User: A proline in a target loop sits amid this binding site, with a long binder helix lying across it. The target is a DUF1579 domain-containing protein from Nonomuraea, possibly just one domain of it.

Target sequence: MHAGDEFTPPRPDPALRRLDFLVGTWSLTGQFDSTGETGAELRGTATFRWLPGGFFLVHHWSRTFHLDGHLVQDIGYEFYDYIPETDAYRSHFFTNLGGYDETGNKYLGHFDGPELVLIGPVRTTSRPHPDGTITQHTDLPAGPGQWIPWLHTQLHRTG

Starting 63-residue minibinder: MSLIEVLKFYAKNPDNDKEPNEKEKKFLEEVKKKYPDDEIYIKRVEKALFMFKQMMKVIKKLQ

Here is the predicted structure of the unmutated complex.
Amino acid sequence: MHAGDEFTPPRPDPALRRLDFLVGTWSLTGQFDSTGETGAELRGTATFRWLPGGFFLVHHWSRTFHLDGHLVQDIGYEFYDYIPETDAYRSHFFTNLGGYDETGNKYLGHFDGPELVLIGPVRTTSRPHPDGTITQHTDLPAGPGQWIPWLHTQLHRTG
Amino acid sequence: MSLIEVLKFYAKNPDNDKEPNEKEKKFLEEVKKKYPDDEIYIKRVEKALFMFKQMMKVIKKLQ
């Protein structure tokens, strides 16, 4: 028998609370940027919800866009956690469009002021605004420490 | 040549199974020549190319 109430199960790191601004149900609108895909629109829905236990924020999306004339439906999941040892956020992301290798689709992140910045094969930033919207940017690598815009989206809360 | 130009090539030529293709190969050679000691950046570019090329193949098969 363990001592009475001295056992304390692991708890989620308090740093995960900084992700609370994402929680909810959202509609998405977006546009592809400097790739020459001017006018290409992205639309969809997303949810961010804590998995019971609080160790993982679960992002689920369903969005559509046209790429080179083809209609694409991108459906996926992304799981956020936190690495206390390196003071870094992490996401693991999965989409019906594939693109995985043995290293997976792992992104490492940090906050830059109010912006959550995640870096992997691309860079994604998420910024909350006083009106309750979130803007997100996905940028492509364009040199060491250099990025060029690829896609930007606006999230509007629906629940 | 830029990463964006290679991605446009994948989008227009999703059935290209010859690897590496000449456009992809030339781009990577340019990156490695320009930044020969930046292993982190080179790996990032390689992963991005792999990810987008595979995604374009899936998109085409869904048509």
């Amino acid at each position: 028998m363990h001592a009475g109430d001295e056992f304390t199960p692991p708890r989620p790191d308090p740093a995960l609370r900084r992700l609370d601004f994402l929680v909810g149900t959202w509609s998405l609108t977006g546009q592809f940027d400097s790739t020459g895909e001017t006018g290409a629109e992205l639309r969809g829905t997303a949810t961010f919800r804590w998995l019971p236990g609080g160790f993982f924020l679960v992002h689920h999306w369903s969005r559509t866009f046209h790429l080179d004339g083809h209609l694409v439906q991108d459906i996926g999941y992304e799981f956020y956690d936190y690495i206390p040892e390196t003071d870094a956020y992490r996401s693991h992301f999965f989409t019906n469009l594939g693109g995985y290798d043995e290293t997976g689709n792992k992104y490492l992140g940090h906050f830059d002021g109010p912006e959550l910045v995640l870096i992997g094969p691309v860079r994604t930033t998420s910024r909350p605004h006083p009106d309750g919207t979130i803007t997100q940017h996905t940028d492509l690598p364009a040199g060491p420490g250099q990025w060029i815009p690829w896609l930007h989206t606006q999230l509007h809360r629906t629940g | 040549m830029s990463l964006i130009e290679v991605l446009k090539f994948y989008a227009k030529n999703p059935d290209n199974d010859k690897e590496p293709n000449e456009k992809e190969k030339k781009f990577l050679e340019e990156v490695k020549k320009k930044y020969p000691d930046d292993e982190i950046y080179i790996k990032r570019v390689e992963k991005a190319l792999f990810m987008f090329k595979q995604m374009m193949k899936v998109i085409k098969k869904l048509q």

How do they fit together?

Model: The binder's third helix runs from the target's Pro144, across that central Pro121, to Leu97 and Val72. Its first helix meets the target's Leu140 and Ile148. All structures and binding effects here are computed predictions, and experiments might show otherwise.

User: What happens with Lys47→Asn and Phe52→Glu in the binder's third helix, plus Gln63→Glu at its tail?

Model: Predicted affinity is much lower, and the variant cannot be placed reliably. Originally, Lys47 forms a salt bridge with the target's Asp101, Phe52 rests against Val122, Leu140 and Trp150, and Gln63 hydrogen-bonds to His70. Putting a charge into Phe52's hydrophobic patch is plausibly costly, but the edits cannot be separated.

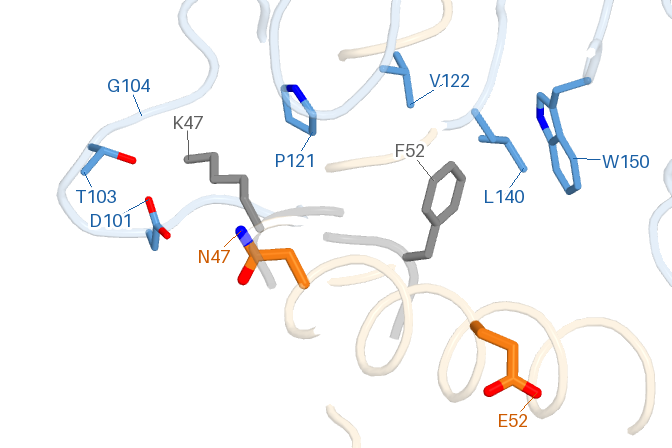
Phe52→Glu and Lys47→Asn laid onto the earlier pose near Asp101, Val122 and Trp150, with old side chains gray, new ones orange and target residues blue. The close-ups each come from a single predicted structure, whose polar contacts are dashed; the text follows the consensus of the predictions, so the two can differ.

User: How about Lys47→Tyr, Ala48→Val and Met55→Tyr, all in the third helix?

Model: These are expected to hurt badly. Tyr47 trades the salt bridge for contact with the target's Phe93 and a hydrogen bond to Asn105. Val48 stays on Pro121, while Tyr55 leaves Gly98 and reaches Phe65 and Val72. Binder Met51 loses Pro121, suggesting that the added bulk shifts the helix.

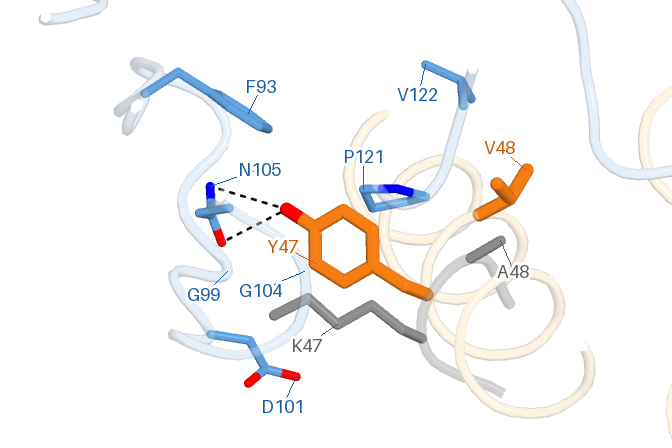
Lys47→Tyr and Ala48→Val near the target's Phe93, Asn105 and Pro121.

User: And Lys47→Pro alone?

Model: The variant is expected to be a far weaker binder, with no dependable bound structure. Proline cannot make lysine's bonds to the target's Asp101, Thr103 and Gly104. Lacking a backbone NH, it probably also disrupts the helix.

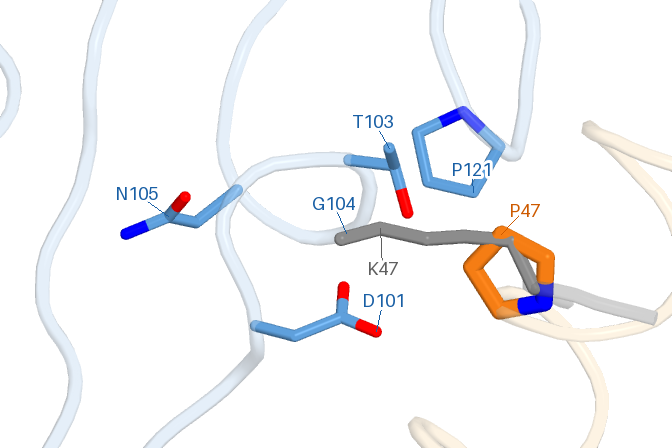
Lys47→Pro beside the target's Asp101, Thr103 and Gly104.

User: What about Arg44→Ala, Gln54→Ala and Met55→Leu along that helix?

Model: Predicted affinity falls sharply, and the binding geometry is uncertain. Arg44 ordinarily lies against the target's Pro121, Pro141 and Trp147, which alanine is probably too short to span. Gln54 only grazes Leu97 and Gly99, while Met55 covers Leu97 and Gly98. Their separate effects are unknown.

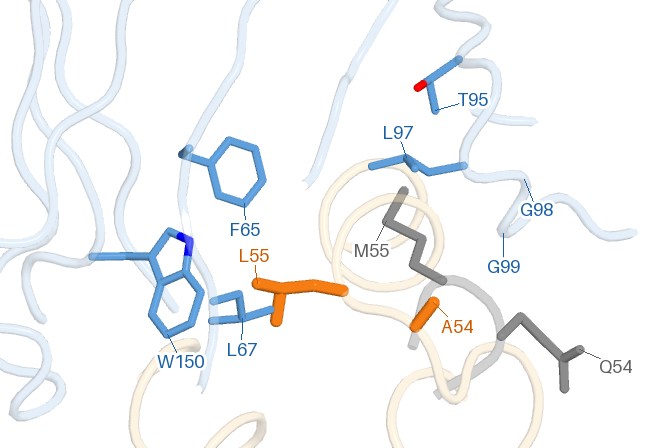
Met55→Leu and Gln54→Ala laid onto the earlier pose near the target's Leu97, Gly98 and Gly99.

User: What does Ala48→Trp do in the middle of that helix?

Model: It is expected to hurt. Alanine touches only the target's Pro121. Tryptophan also reaches Val122 and Leu140, but binder Phe52 loses both, so the large ring seems to displace a neighbor from surface already covered.

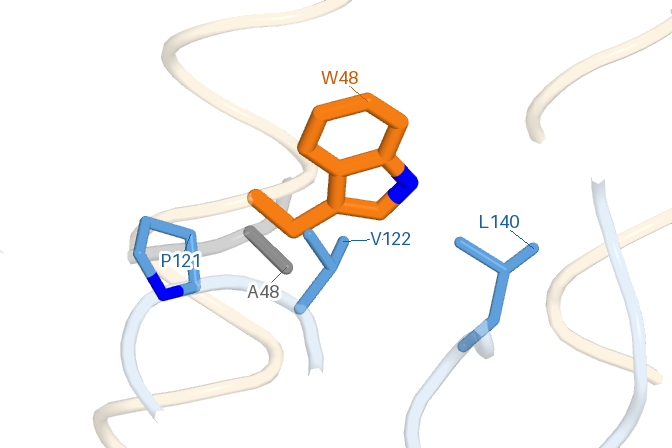
Ala48→Trp with the target's Pro121, Val122 and Leu140.

User: And Asp38→Glu, in the loop before the third helix?

Model: Predicted affinity is higher, making this the running best. Either acid touches the target's Pro144. Elsewhere, binder Tyr41 gains Ala142, Ile59 gains Leu67, and Arg44 hydrogen-bonds to Gly120's backbone. The longer side chain may let the helix settle differently, though its own contact doesn't explain the gain.

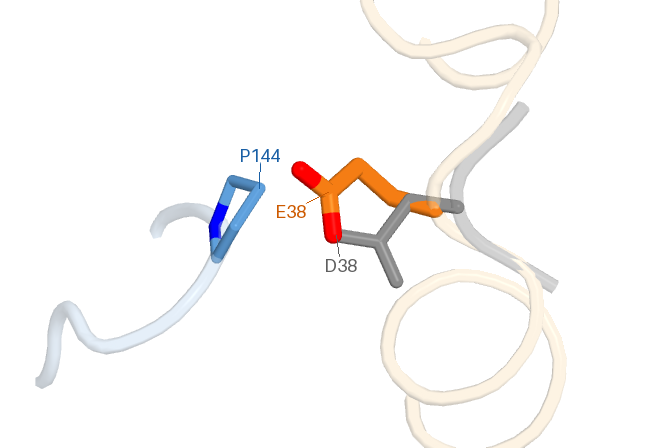
Asp38→Glu beside the target's Pro144.

User: With Glu38 kept, what about Arg44→Lys, Met51→Arg and Val58→Ile in the third helix?

Model: Together they are expected to hurt greatly, leaving no trustworthy arrangement of the complex. In the running best, Arg44 bonds to the target's Gly120, Met51 touches Gly99 and Pro121, and Val58 touches Leu97. This variant cannot show which change matters most.

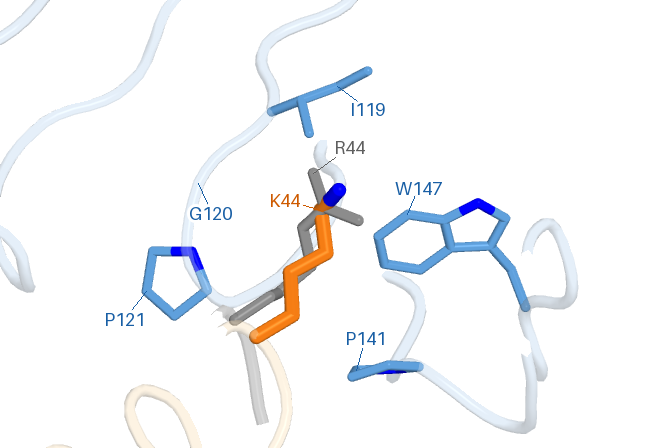
Arg44→Lys near the target's Gly120, Pro121, Pro141 and Trp147.

User: How does Ile4→Arg in the first helix fare, with Ala48→Val and Gln54→Lys in the third?

Model: This is expected to be a weaker binder. Arg4 keeps the target's Ile148, adding Thr35 and a hydrogen bond to Pro149's backbone. Val48 adds Pro141, and Lys54 touches Gly99 as glutamine does. However, binder Phe52 loses Val122 and Leu140, and Phe50 loses Tyr100, which may outweigh those additions.

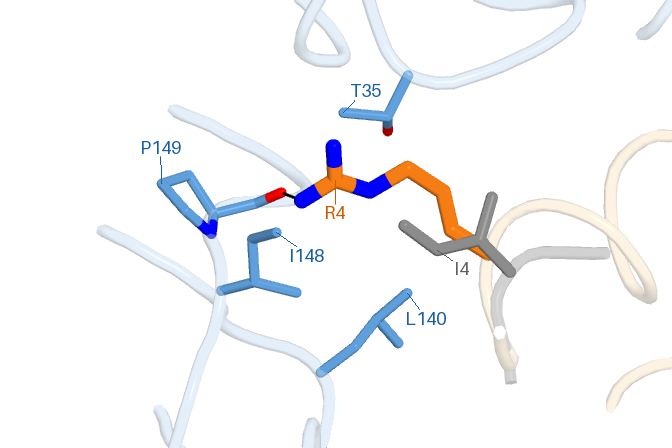
Ile4→Arg near the target's Thr35, Ile148 and Pro149.

User: Suppose Ile4→Arg comes with Arg44→Lys and Gln63→Asn?

Model: Predicted affinity is lower. Arg4 hydrogen-bonds to the target's Thr35 and Pro149, and Asn63 swaps the hydrogen bond with His70 for one to Leu71's backbone. Lys44 keeps arginine's ring contacts but loses the Gly120 bond, one possible cause.

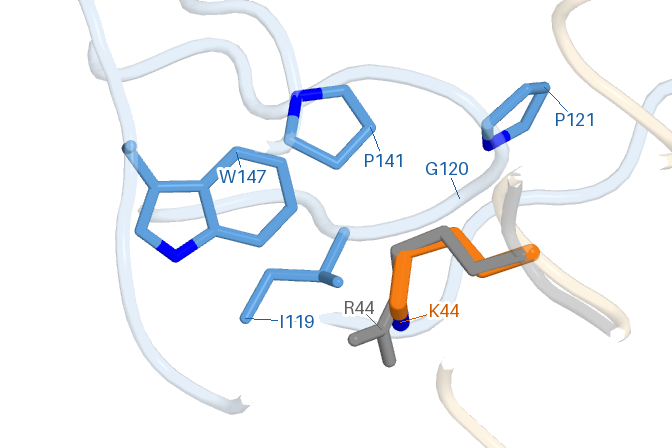
Arg44→Lys with the target's Gly120, Pro121 and Trp147.

User: What follows from Tyr41→Ser, Arg44→Val and Val58→Gly in the third helix?

Model: A much weaker binder is expected, and its position on the target is unresolved. Tyr41 normally covers the target's Pro141 through Pro144 and hydrogen-bonds to Gly143's backbone. Shortening it and Arg44 probably strips that end of the interface, while glycine offers Leu97 no side chain and tends to loosen helices.

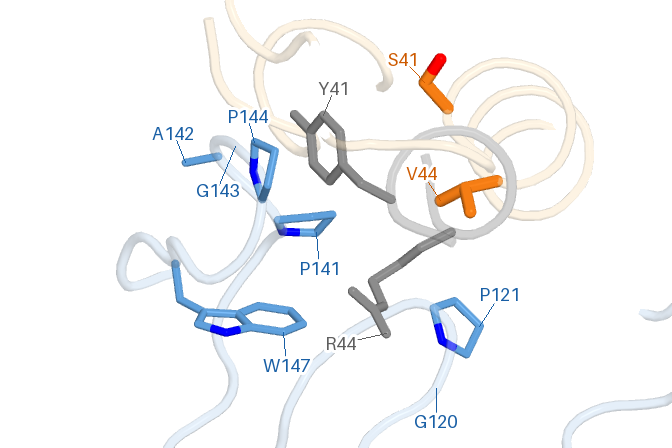
Tyr41→Ser and Arg44→Val laid onto the earlier pose near the target's Pro141, Gly143 and Trp147.

User: And Asp15→Glu in the first loop, with Ile59→Val and Gln63→Asn near the tail?

Model: They are expected to hurt substantially. Neither acid at 15 contacts the target consistently. Val59 keeps the target's Val72 and gains His70 but loses Leu67 and Leu97, while Asn63 lacks the His70 hydrogen bond. Binder Phe52 also loses Val122 and Leu140, so thinner hydrophobic coverage may be responsible.

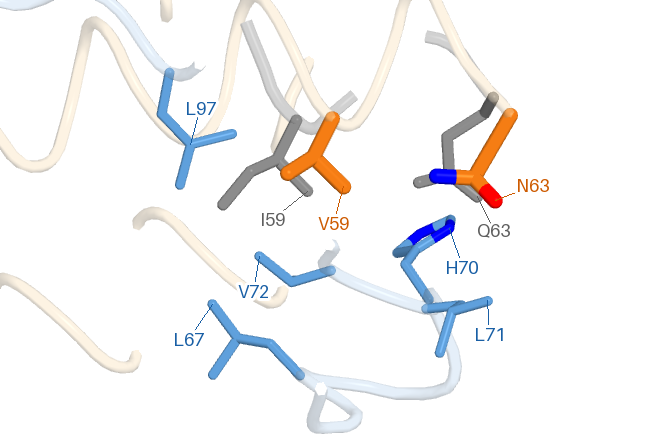
Ile59→Val and Gln63→Asn near the target's Leu67, His70, Val72 and Leu97.

User: What does Arg44→Lys do by itself?

Model: Predicted affinity is much lower. Lysine still touches the target's Pro121 and Trp147 but loses Pro141 and the Gly120 hydrogen bond. Charge alone evidently falls short: arginine's flat guanidinium group probably suits lying among rings while donating a hydrogen bond.

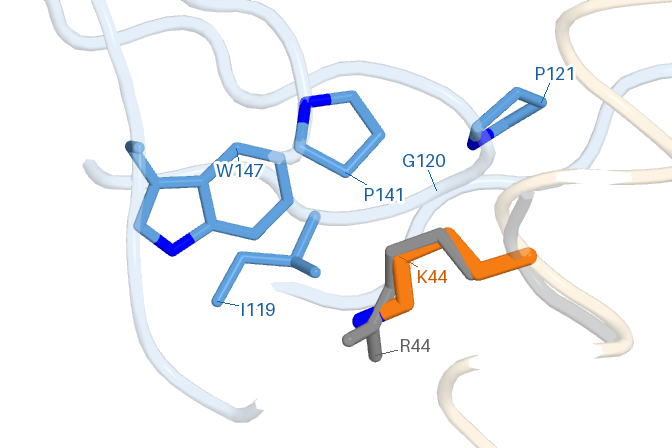
Arg44→Lys beside the target's Gly120, Pro141 and Trp147.

User: How about Lys47→Leu, Ala48→Val and Met51→Arg, clustered in the third helix?

Model: The combination is expected to help, and it becomes the running best. Leu47 gives up lysine's polar bonds but nestles against the target's Asp101, Thr103, Gly104 and Pro121. Val48 adds Pro141. Arg51 leaves methionine's partners, Gly99 and Pro121, for Phe93 and a hydrogen bond to Gly98's backbone. Val48 and Arg51 also appear in variants with lower predicted affinity, so context seems to matter, and no single edit earns the credit.

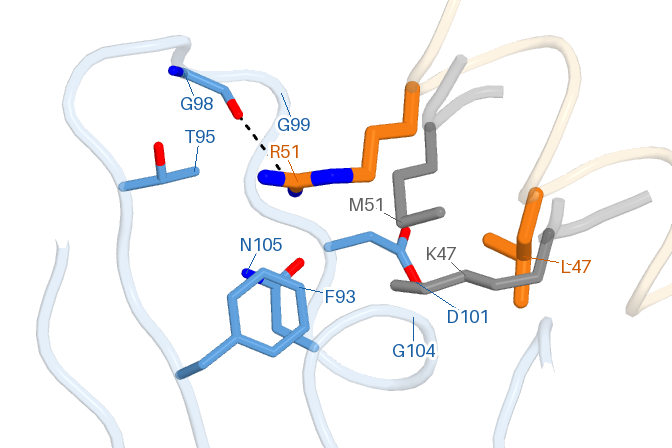
Lys47→Leu and Met51→Arg near the target's Phe93, Gly98, Asp101 and Gly104.

User: Keeping those, what about Ile4→Arg, Pro14→Ile in the first loop and Pro20→Ile in the second helix?

Model: This is expected to be a stronger binder, so all three edits join the running best. Arg4 retains the target's Ile148 and adds Trp150, whose ring can suit a cationic neighbor. Ile14 rests against His70, which proline only brushes, and position 20 makes no lasting contact either way. Binder Arg51 loses its Gly98 bond. Wider coverage may explain the gain, but each edit's share is unknown.

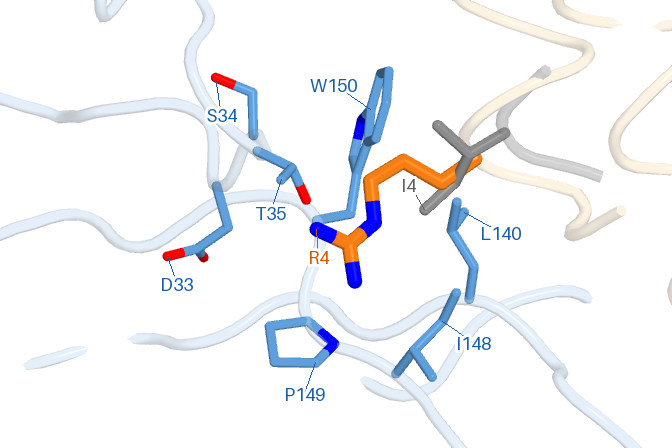
Ile4→Arg near the target's Ile148 and Trp150.

User: What about Leu47→Val?

Model: Predicted affinity is essentially unchanged, and Leu47 stays. Valine keeps only the target's Pro121, losing Asp101, Thr103 and Gly104, while binder Lys43 picks up Thr103. Leucine's extra reach therefore seems dispensable.

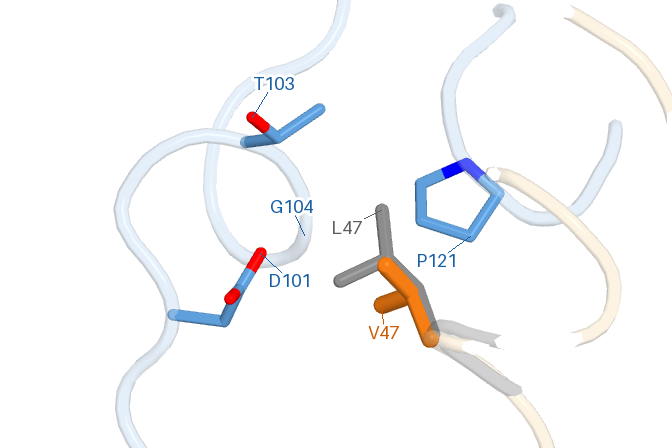
Leu47→Val near the target's Asp101, Thr103 and Pro121.

User: And Ile14→Met in the loop, with Arg44→His and Phe50→Leu in the third helix?

Model: These are expected to hurt. Met14 adds the target's Leu67 to His70, but Leu50 loses phenylalanine's contact with Gly99. His44 preserves the Gly120 bond yet misses Pro141 and Trp147, hinting that this bond alone is insufficient.

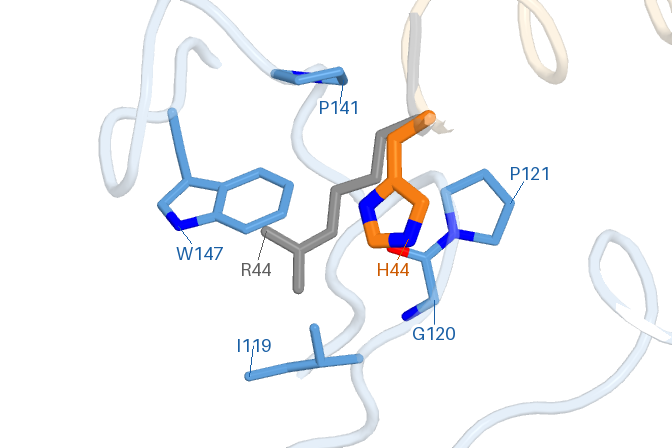
Arg44→His with the target's Gly120, Pro121, Pro141 and Trp147.

User: How does Leu7→Met fare in the first helix?

Model: It is expected to make little difference, so Leu7 stays. Both side chains touch the target's Leu140 and Trp150, suggesting that either hydrophobic shape fits, although binder Leu3, Arg4 and Ala11 lose some contact.

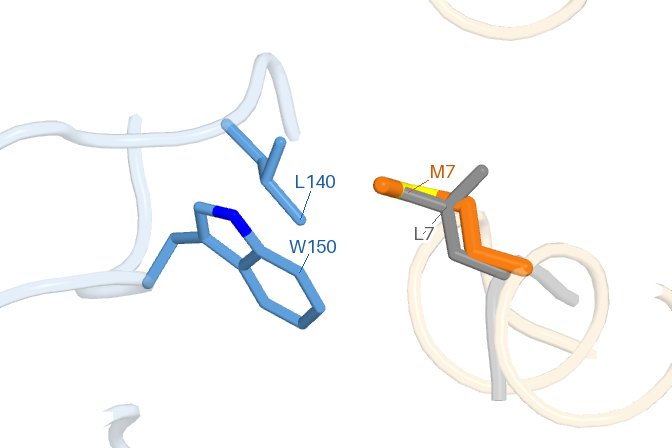
Leu7→Met beside the target's Leu140 and Trp150.

User: Which design is best overall?

Model: The one carrying Ile4→Arg, Pro14→Ile, Pro20→Ile, Asp38→Glu, Lys47→Leu, Ala48→Val and Met51→Arg. Its predicted affinity is far higher than the starting design's, and its interface is modelled with confidence.

Final sequence: MSLREVLKFYAKNIDNDKEINEKEKKFLEEVKKKYPDEEIYIKRVELVLFRFKQMMKVIKKLQ

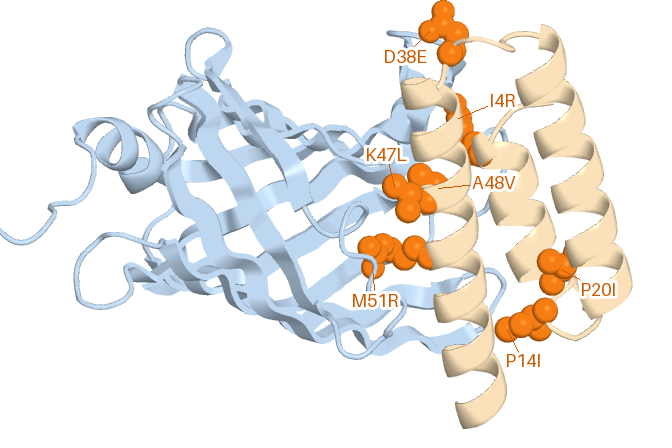
The whole final complex, with the target pale blue, the binder pale orange and side chains that differ from the start as orange spheres.

User: What does this target want from a binder?

Model: The predictions most clearly favor arginine at binder position 44, bonding to the target's Gly120 backbone amid Pro121, Pro141 and Trp147. Nearby, they favor Glu38 and retain aromatic Tyr41 along the target's Pro141 to Pro144 stretch.

Over the target's Pro121, they favor modest aliphatic side chains: leucine or valine at 47 and valine at 48. These accompany Arg51, which in the final model touches Phe93 and hydrogen-bonds to Gly104's backbone and Asn105. Hydrophobic Phe52, Met55, Val58 and Ile59 cover the target's Trp150, Leu67, Leu97 and Val72. Arg4 and leucine or methionine at 7 meet Trp150, while Ile14 and Gln63 meet His70. Many of these preferences rest on contacts and grouped edits, so they are less certain.

The predictions argue against lysine at 44, proline at 47 and tryptophan at 48 and, more tentatively, against a charge at 52 or shorter side chains at 41 and 59.